# Designing a minibinder against a bacterial ACT domain

The target is a bacterial ACT domain-containing protein, possibly a single domain of a larger chain. Its partner here is a minibinder of 91 residues.

Target sequence: MSERLELPLHDQRALAKVLTALTRTGCTATSVRANFGDSYSAVITIEGAPLNLRRLTAMISRLISTHQEEYR

Starting binder: NNNEKSLEIDISKYLSMLKKAYLKDSFRAIRQQIRIFKREAKKTTDPIEKEKYRFFIRLLRNFIEEVRADRRAAGEEGEEEEEEEEEEEEQ

Backbone model:
Amino acid sequence: MSERLELPLHDQRALAKVLTALTRTGCTATSVRANFGDSYSAVITIEGAPLNLRRLTAMISRLISTHQEEYR
Amino acid sequence: NNNEKSLEIDISKYLSMLKKAYLKDSFRAIRQQIRIFKREAKKTTDPIEKEKYRFFIRLLRNFIEEVRADRRAAGEEGEEEEEEEEEEEEQ
């Protein structure tokens, strides 16, 4: 199963946490590209079993939500 | 809407290095890559390329810190991973 994720990130710490989550869930990333300028973002193309992809997406969603609230 | 000046940074080719560092709890390769990026940043006269190398350096440092914090908080993951690592053949 392949998924493409566009993630709004505020800084590199969030990106580092996403990269760690990729490794922990055992998903195979085929592309990870980060953009920075006015705002940081990352586009990630991931391949893996549906269950692993669901776990990764949940972890990323929590990282983004928690980071946004703390950073206000 | 795409009127922002952004730099696209491809991290894909470093994913294998990051995975190995996580699994082996060894950051030798990452620290070596940081030294390479520092050297390239000093050689580069293009400010955009210099920012690209500085971005990589900060990212790699943040990754190391995240992995160390994660493993110390879990504690138990280190033991389980060591057992799996001993079975693995190197290629």

The site on the target comprises a helical face (Gln12 to Arg24), a stretch of strand (Thr28 to Asn35) and the adjoining loop (Phe36 and Gly37). All structures and outcomes below are model predictions, and none has been tested by experiment.

Each mutant is compared with the parent sequence, meaning the best design so far. Residues belong to the binder unless marked as the target's.

## F63Y

Phe63, in helix 3, rests against target Leu19 and Thr20. Carrying F63Y, the binder is predicted to interact more strongly than the parent, so the mutation is kept. Tyrosine preserves these contacts, and Leu23 now reaches target Thr23. Its hydroxyl may suit a partly polar surface while the ring still covers the leucine.

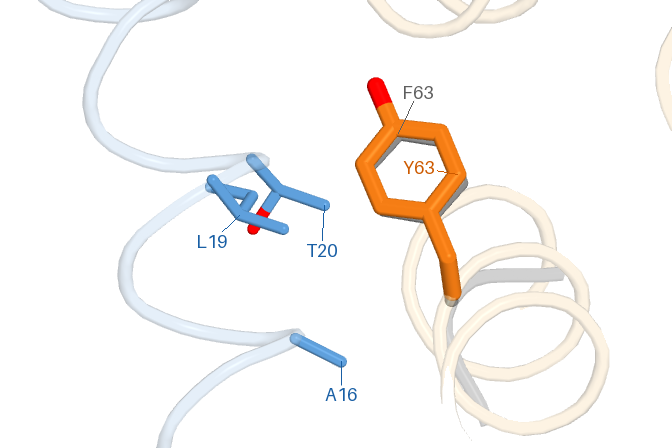
F63Y beside target Ala16, Leu19 and Thr20, with the old side chain gray, the new one orange and target residues blue. Only one of the repeated predictions is pictured each time, with dashes for its possible hydrogen bonds; only those that persist from model to model count as bonds in the text.

## Y22E

Tyr22, in helix 1, lies against target Thr23 and Arg24. Predicted affinity following Y22E turns out lower, and tyrosine stays. Glutamate only grazes target Thr23, and Leu23 loses its contact there. The broad ring probably supplies packing that a flexible acid cannot.

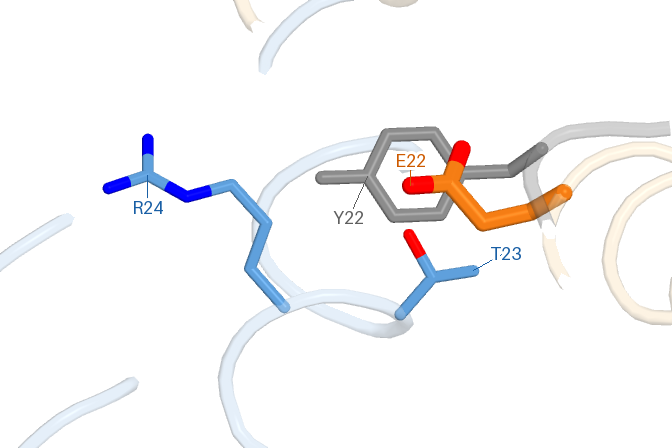
Y22E with target Thr23 and Arg24.

## N62L

Asn62, in helix 3, touches target Arg13. With N62L, the binder is expected to grip the target better, and the mutation joins the parent sequence. Leucine contacts both Gln12 and Arg13 of the target, plausibly covering the nonpolar stems of their side chains. Hydrogen bonding to target Gln12 also shifts from Leu59 to Phe55 and Arg58.

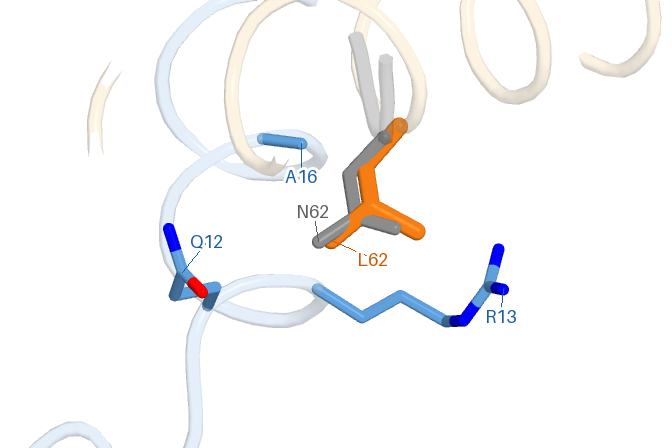
N62L with target Gln12, Arg13 and Ala16.

## Y63K

Tyr63 covers target Leu19 and Thr20. Judged against the parent, the Y63K mutant's predicted hold is far looser, and it is discarded. Lysine gives up that packing and brings a positive charge near target Arg24, while the salt bridge from Glu66 to target Arg13 disappears. Lost aromatic cover and charge repulsion probably both contribute.

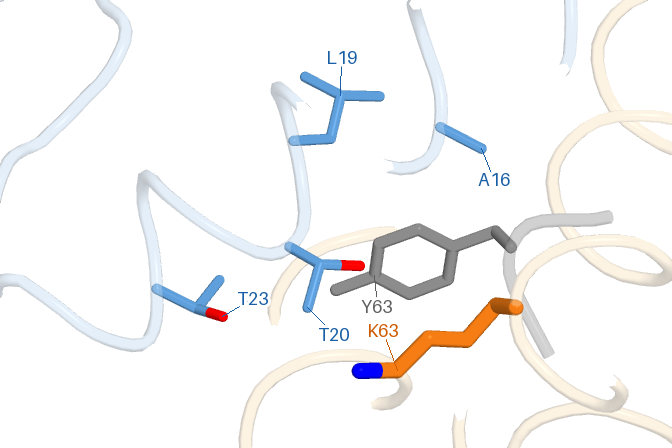
Y63K with target Ala16, Leu19, Thr20 and Thr23.

## E8S

Glu8, on the binder's strand, forms a salt bridge with target Arg33. Carrying E8S, the binder forms a modelled interaction that about matches the parent's, so Glu8 remains. Serine hydrogen-bonds to target Arg33 and Asn35, which may compensate for the missing charge pair.

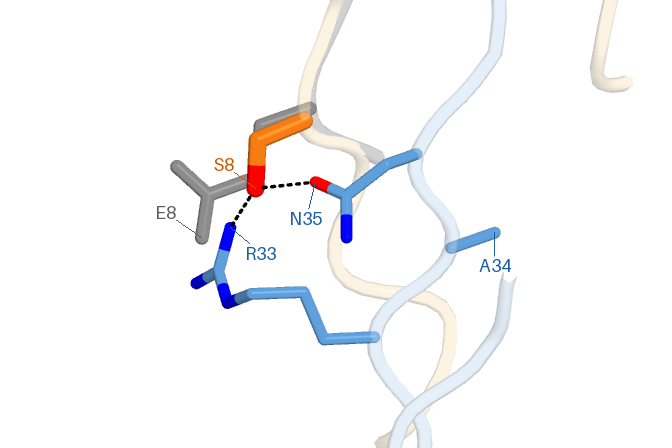
E8S with target Arg33, Ala34 and Asn35.

## R58V and E65Q

In helix 3, Arg58 contacts and hydrogen-bonds to target Gln12, while Glu65 pairs with target Arg13. Computed affinity following both mutations is essentially unchanged, and neither is kept. Valine still touches target Gln12, and glutamine hydrogen-bonds to target Arg13. Staying in contact may matter more here than the original charges.

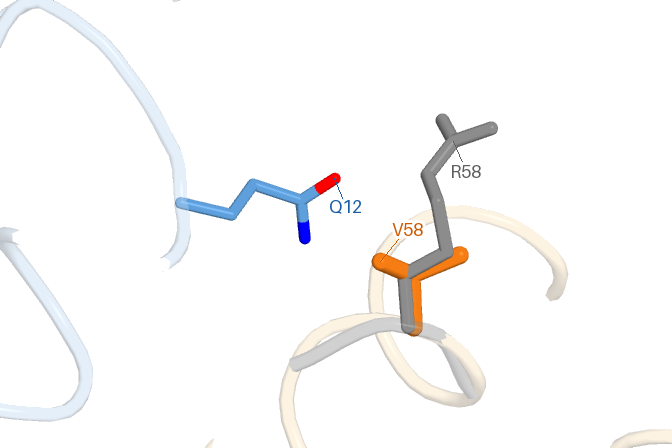
R58V with target Gln12.

## K19E

Lys19, in helix 1, only skims target Thr23 and Thr28. With K19E, the predicted grip is about the same, and the parent stands. Glutamate is equally peripheral, which likely explains why reversing the charge matters so little.

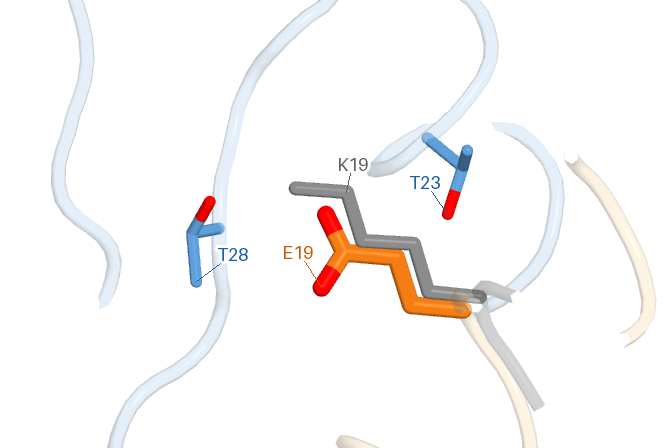
K19E with target Thr23 and Thr28.

## K5R

Lys5, in the loop before the strand, has no stable target contact. Judged against the parent, the K5R mutant's modelled hold is neither firmer nor looser, so it is set aside. Arginine does form a salt bridge with target Asp38, but a charge pair on a presumably mobile, exposed loop may be worth little.

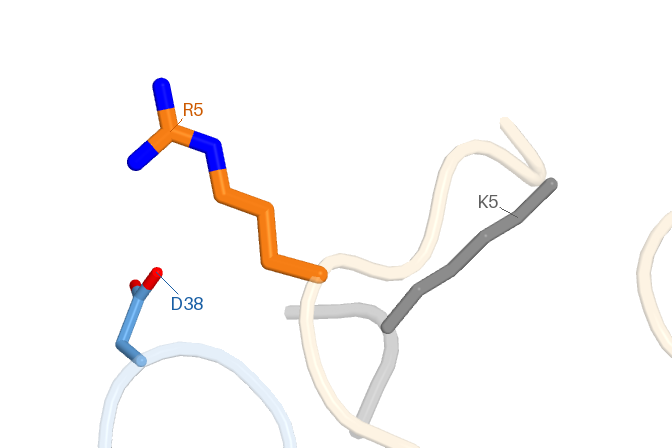
K5R with target Asp38, the old binder superimposed on the new pose.

## L23Y and L59N

Leu23, in helix 1, touches target Thr23, and Leu59, in helix 3, nestles against target Leu15, Ala16 and Leu19. Carrying both mutations, the binder is predicted to interact more weakly, and both are dropped. Tyr23 keeps its contact and adds a hydrogen bond to the backbone of target Thr23, whereas Asn59 merely brushes target Gln12 and Leu15. Lost hydrophobic packing at 59 is a plausible cause, though neither mutation is tried alone.

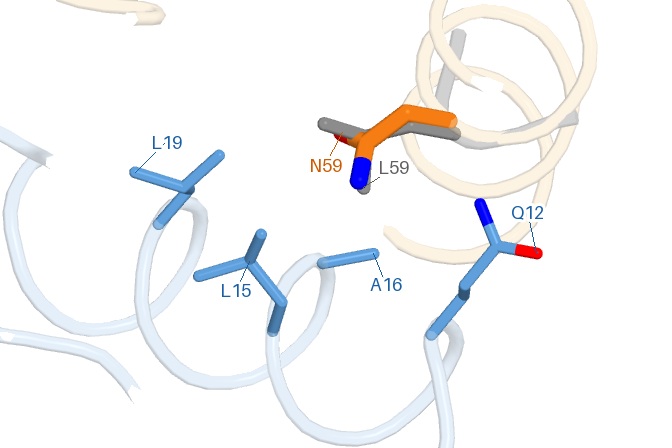
L59N with target Gln12, Leu15, Ala16 and Leu19.

## D10E

Asp10, on the strand, leans against target Arg33. Predicted affinity following D10E is about unchanged, and aspartate stays. The longer glutamate makes a salt bridge with that arginine, perhaps adding little because Glu8 already pairs with it.

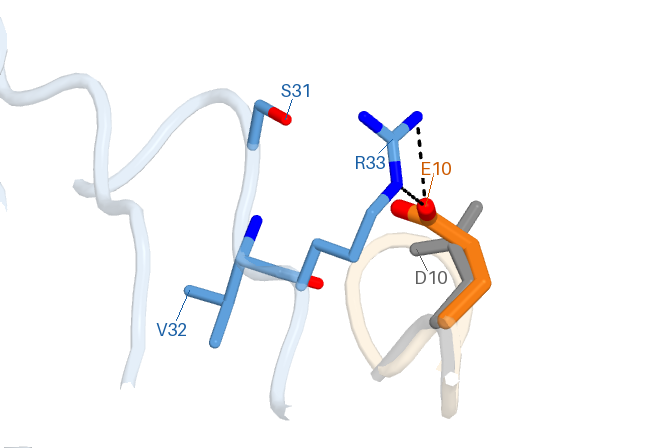
D10E with target Ser31, Val32 and Arg33.

## K5R and I9T

Lys5 has no lasting target contact, while Ile9, on the strand, shares a backbone hydrogen bond with target Ala34. With K5R and I9T, the binder is expected to grip better, and both enter the parent sequence. Arg5 finds no steady partner this time. Thr9 keeps the backbone bond and touches target Phe36, as Lys52 now does, and Phe55 reaches target Ala34.

Since K5R alone makes little difference, I9T is the likelier source of the gain. Threonine is β-branched and suits a strand, and its smaller size may let target Phe36 settle closer.

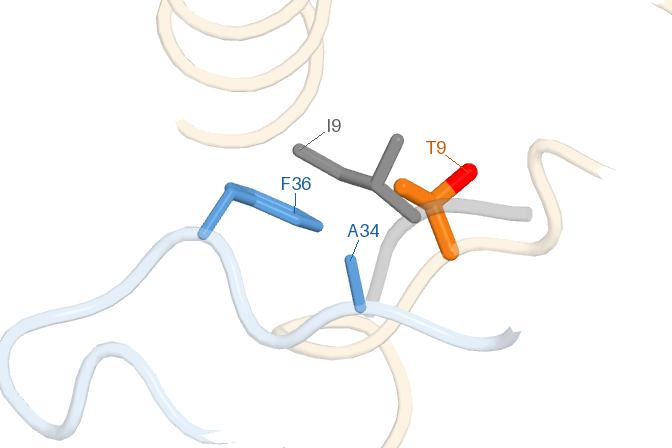
I9T with target Ala34 and Phe36.

## K52Q

Lys52, in helix 3, lies along target Phe36. Judged against the parent, the K52Q mutant's predicted hold is looser, so lysine stays. Glutamine hardly reaches the ring, suggesting that lysine's long hydrocarbon stem, and possibly its charge, suits the aromatic surface.

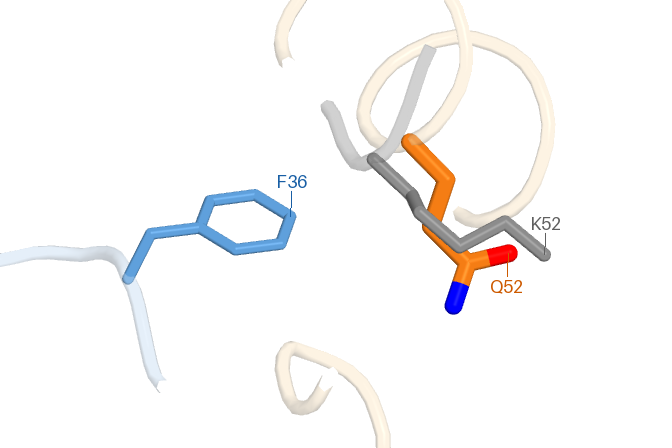
K52Q with target Phe36.

## E66D

Glu66, in helix 3, contacts target Arg13, Ala16 and Lys17 and forms a salt bridge with the arginine. Carrying E66D, the binder forms a weaker modelled interaction, and the mutation is dropped. Aspartate pairs with both target Arg13 and Lys17 but loses the packing. Charge alone seems insufficient without glutamate's extra length.

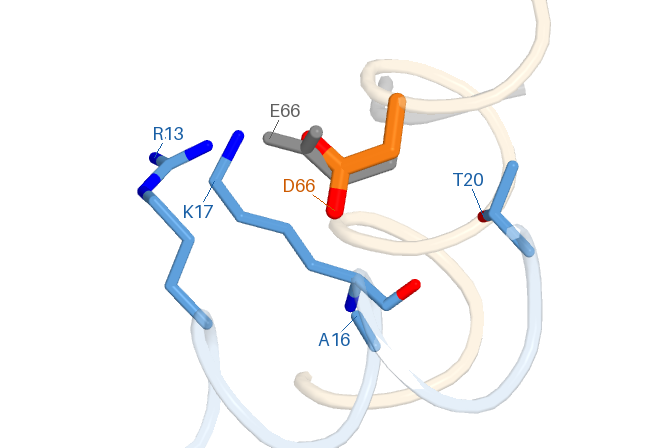
E66D with target Arg13, Ala16, Lys17 and Thr20.

## R31Y

Arg31, in helix 2, has no regular contact with the target. Computed affinity following R31Y is about unchanged, and the parent stands. Tyrosine makes no steady contact either, as expected for a position outside the interface.

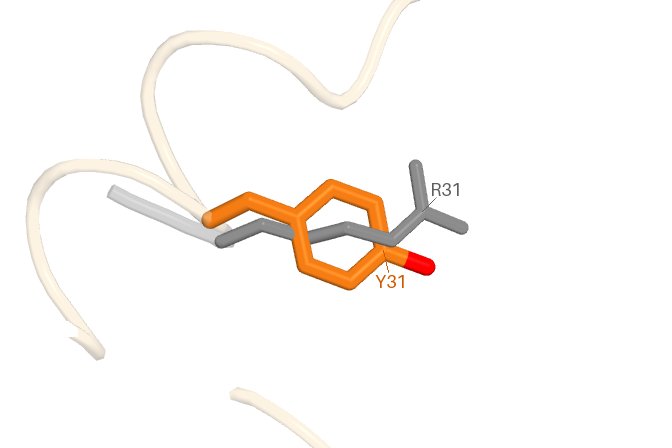
R31Y, with no target residue near enough to draw.

## E8K and E66I

Glu8 pairs with target Arg33, and Glu66 pairs with target Arg13 while touching target Ala16 and Lys17. With E8K and E66I, the predicted grip is worse, and neither is kept. Lys8 touches target Asn35, Ile66 meets target Ala16, Lys17 and Thr20, and Thr9 slips off target Phe36. Removing acidic partners from a basic surface may explain the decline, but the mutations' effects cannot be separated.

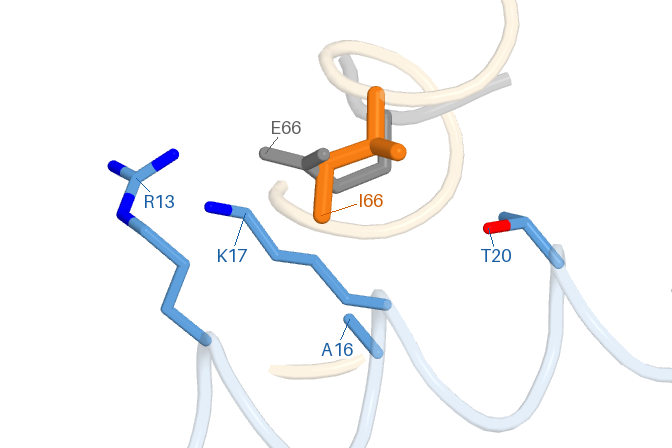
E66I with target Arg13, Ala16, Lys17 and Thr20.

## R58Q and E65D

In the current parent, Arg58 only grazes target Gln12, and Glu65 forms a salt bridge with target Arg13. Judged against this parent, the double mutant's modelled hold is looser, and it is discarded. Gln58 contacts target Gln12, but Asp65 scarcely reaches target Arg13. Since the earlier mutant containing Gln65 holds level, reach at 65 may matter more than charge, although neither pair isolates this position.

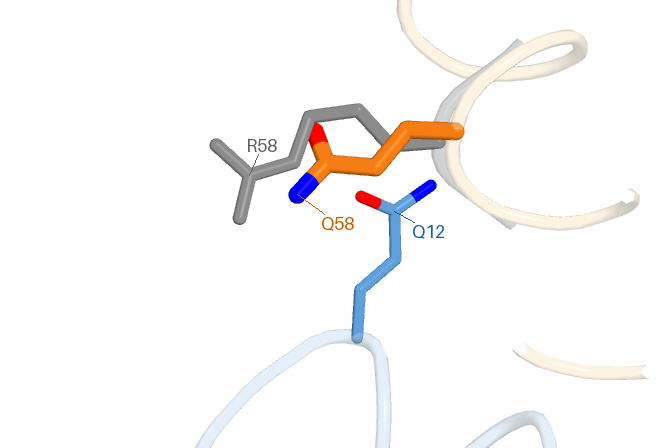
R58Q with target Gln12.

## F55I

Phe55, in helix 3, spans target Gln12, Ala34 and Phe36. Carrying F55I, the binder is predicted to interact more weakly, so phenylalanine stays. Isoleucine keeps a backbone hydrogen bond to target Gln12 but packs only against target Phe36, which Glu51 and Lys52 no longer touch. The larger ring probably fills the space between the target's helix and strand better.

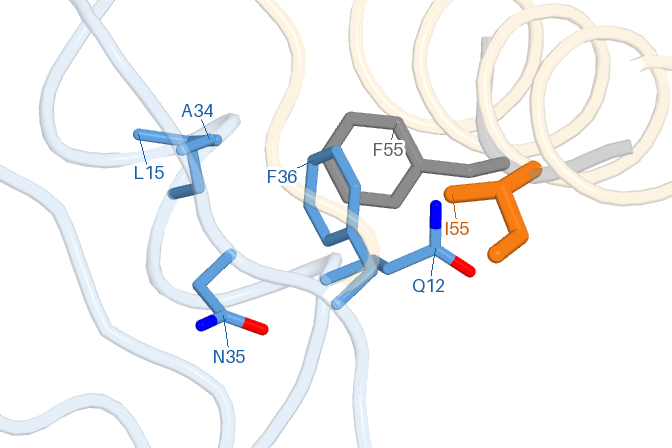
F55I with target Gln12, Leu15, Ala34, Asn35 and Phe36.

## The final design

The best design carries K5R, I9T, N62L and F63Y. It is predicted to bind far better than the starting binder, with a confidently modelled interface.

Final binder: NNNERSLETDISKYLSMLKKAYLKDSFRAIRQQIRIFKREAKKTTDPIEKEKYRFFIRLLRLYIEEVRADRRAAGEEGEEEEEEEEEEEEQ

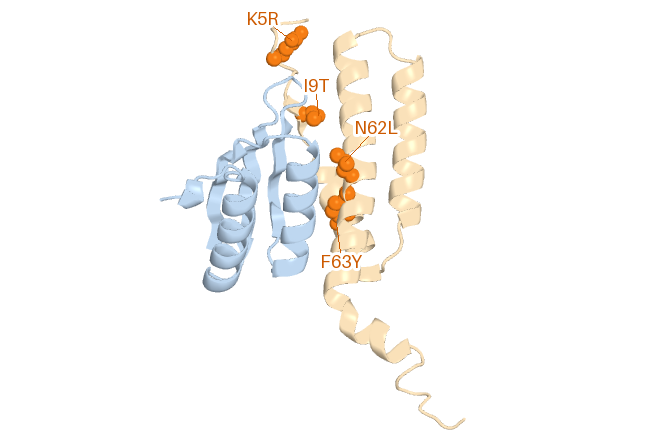
The final complex, with the target pale blue, the binder pale orange and side chains that differ from the start as orange spheres.

## What this target wants from a binder

The predictions favor a binder that pairs with the target's strand and covers its helix. Leu7, Thr9 and Ile11 make backbone hydrogen bonds to target Phe36, Ala34 and Val32, respectively. Around target Phe36, the preferred side chains appear to be a compact threonine at 9, a long lysine at 52 and an aromatic ring at 55.

Along the target's helix, the models favor tyrosine at 22 and 63, leucine at 62 and, less certainly, leucine at 59. Target Arg13 and Arg24 meet the acids Glu65, Glu66 and Asp70, with glutamate at 66 supplying both charge and packing.

The changes to avoid, according to the predictions, are lysine at 63 above all, replacing the rings at 22 or 55, and shortening the side chains at 52 or 66. The substitutions tried at 19 and 31, and extra salt bridges from 5 or 10, bring no predicted gain.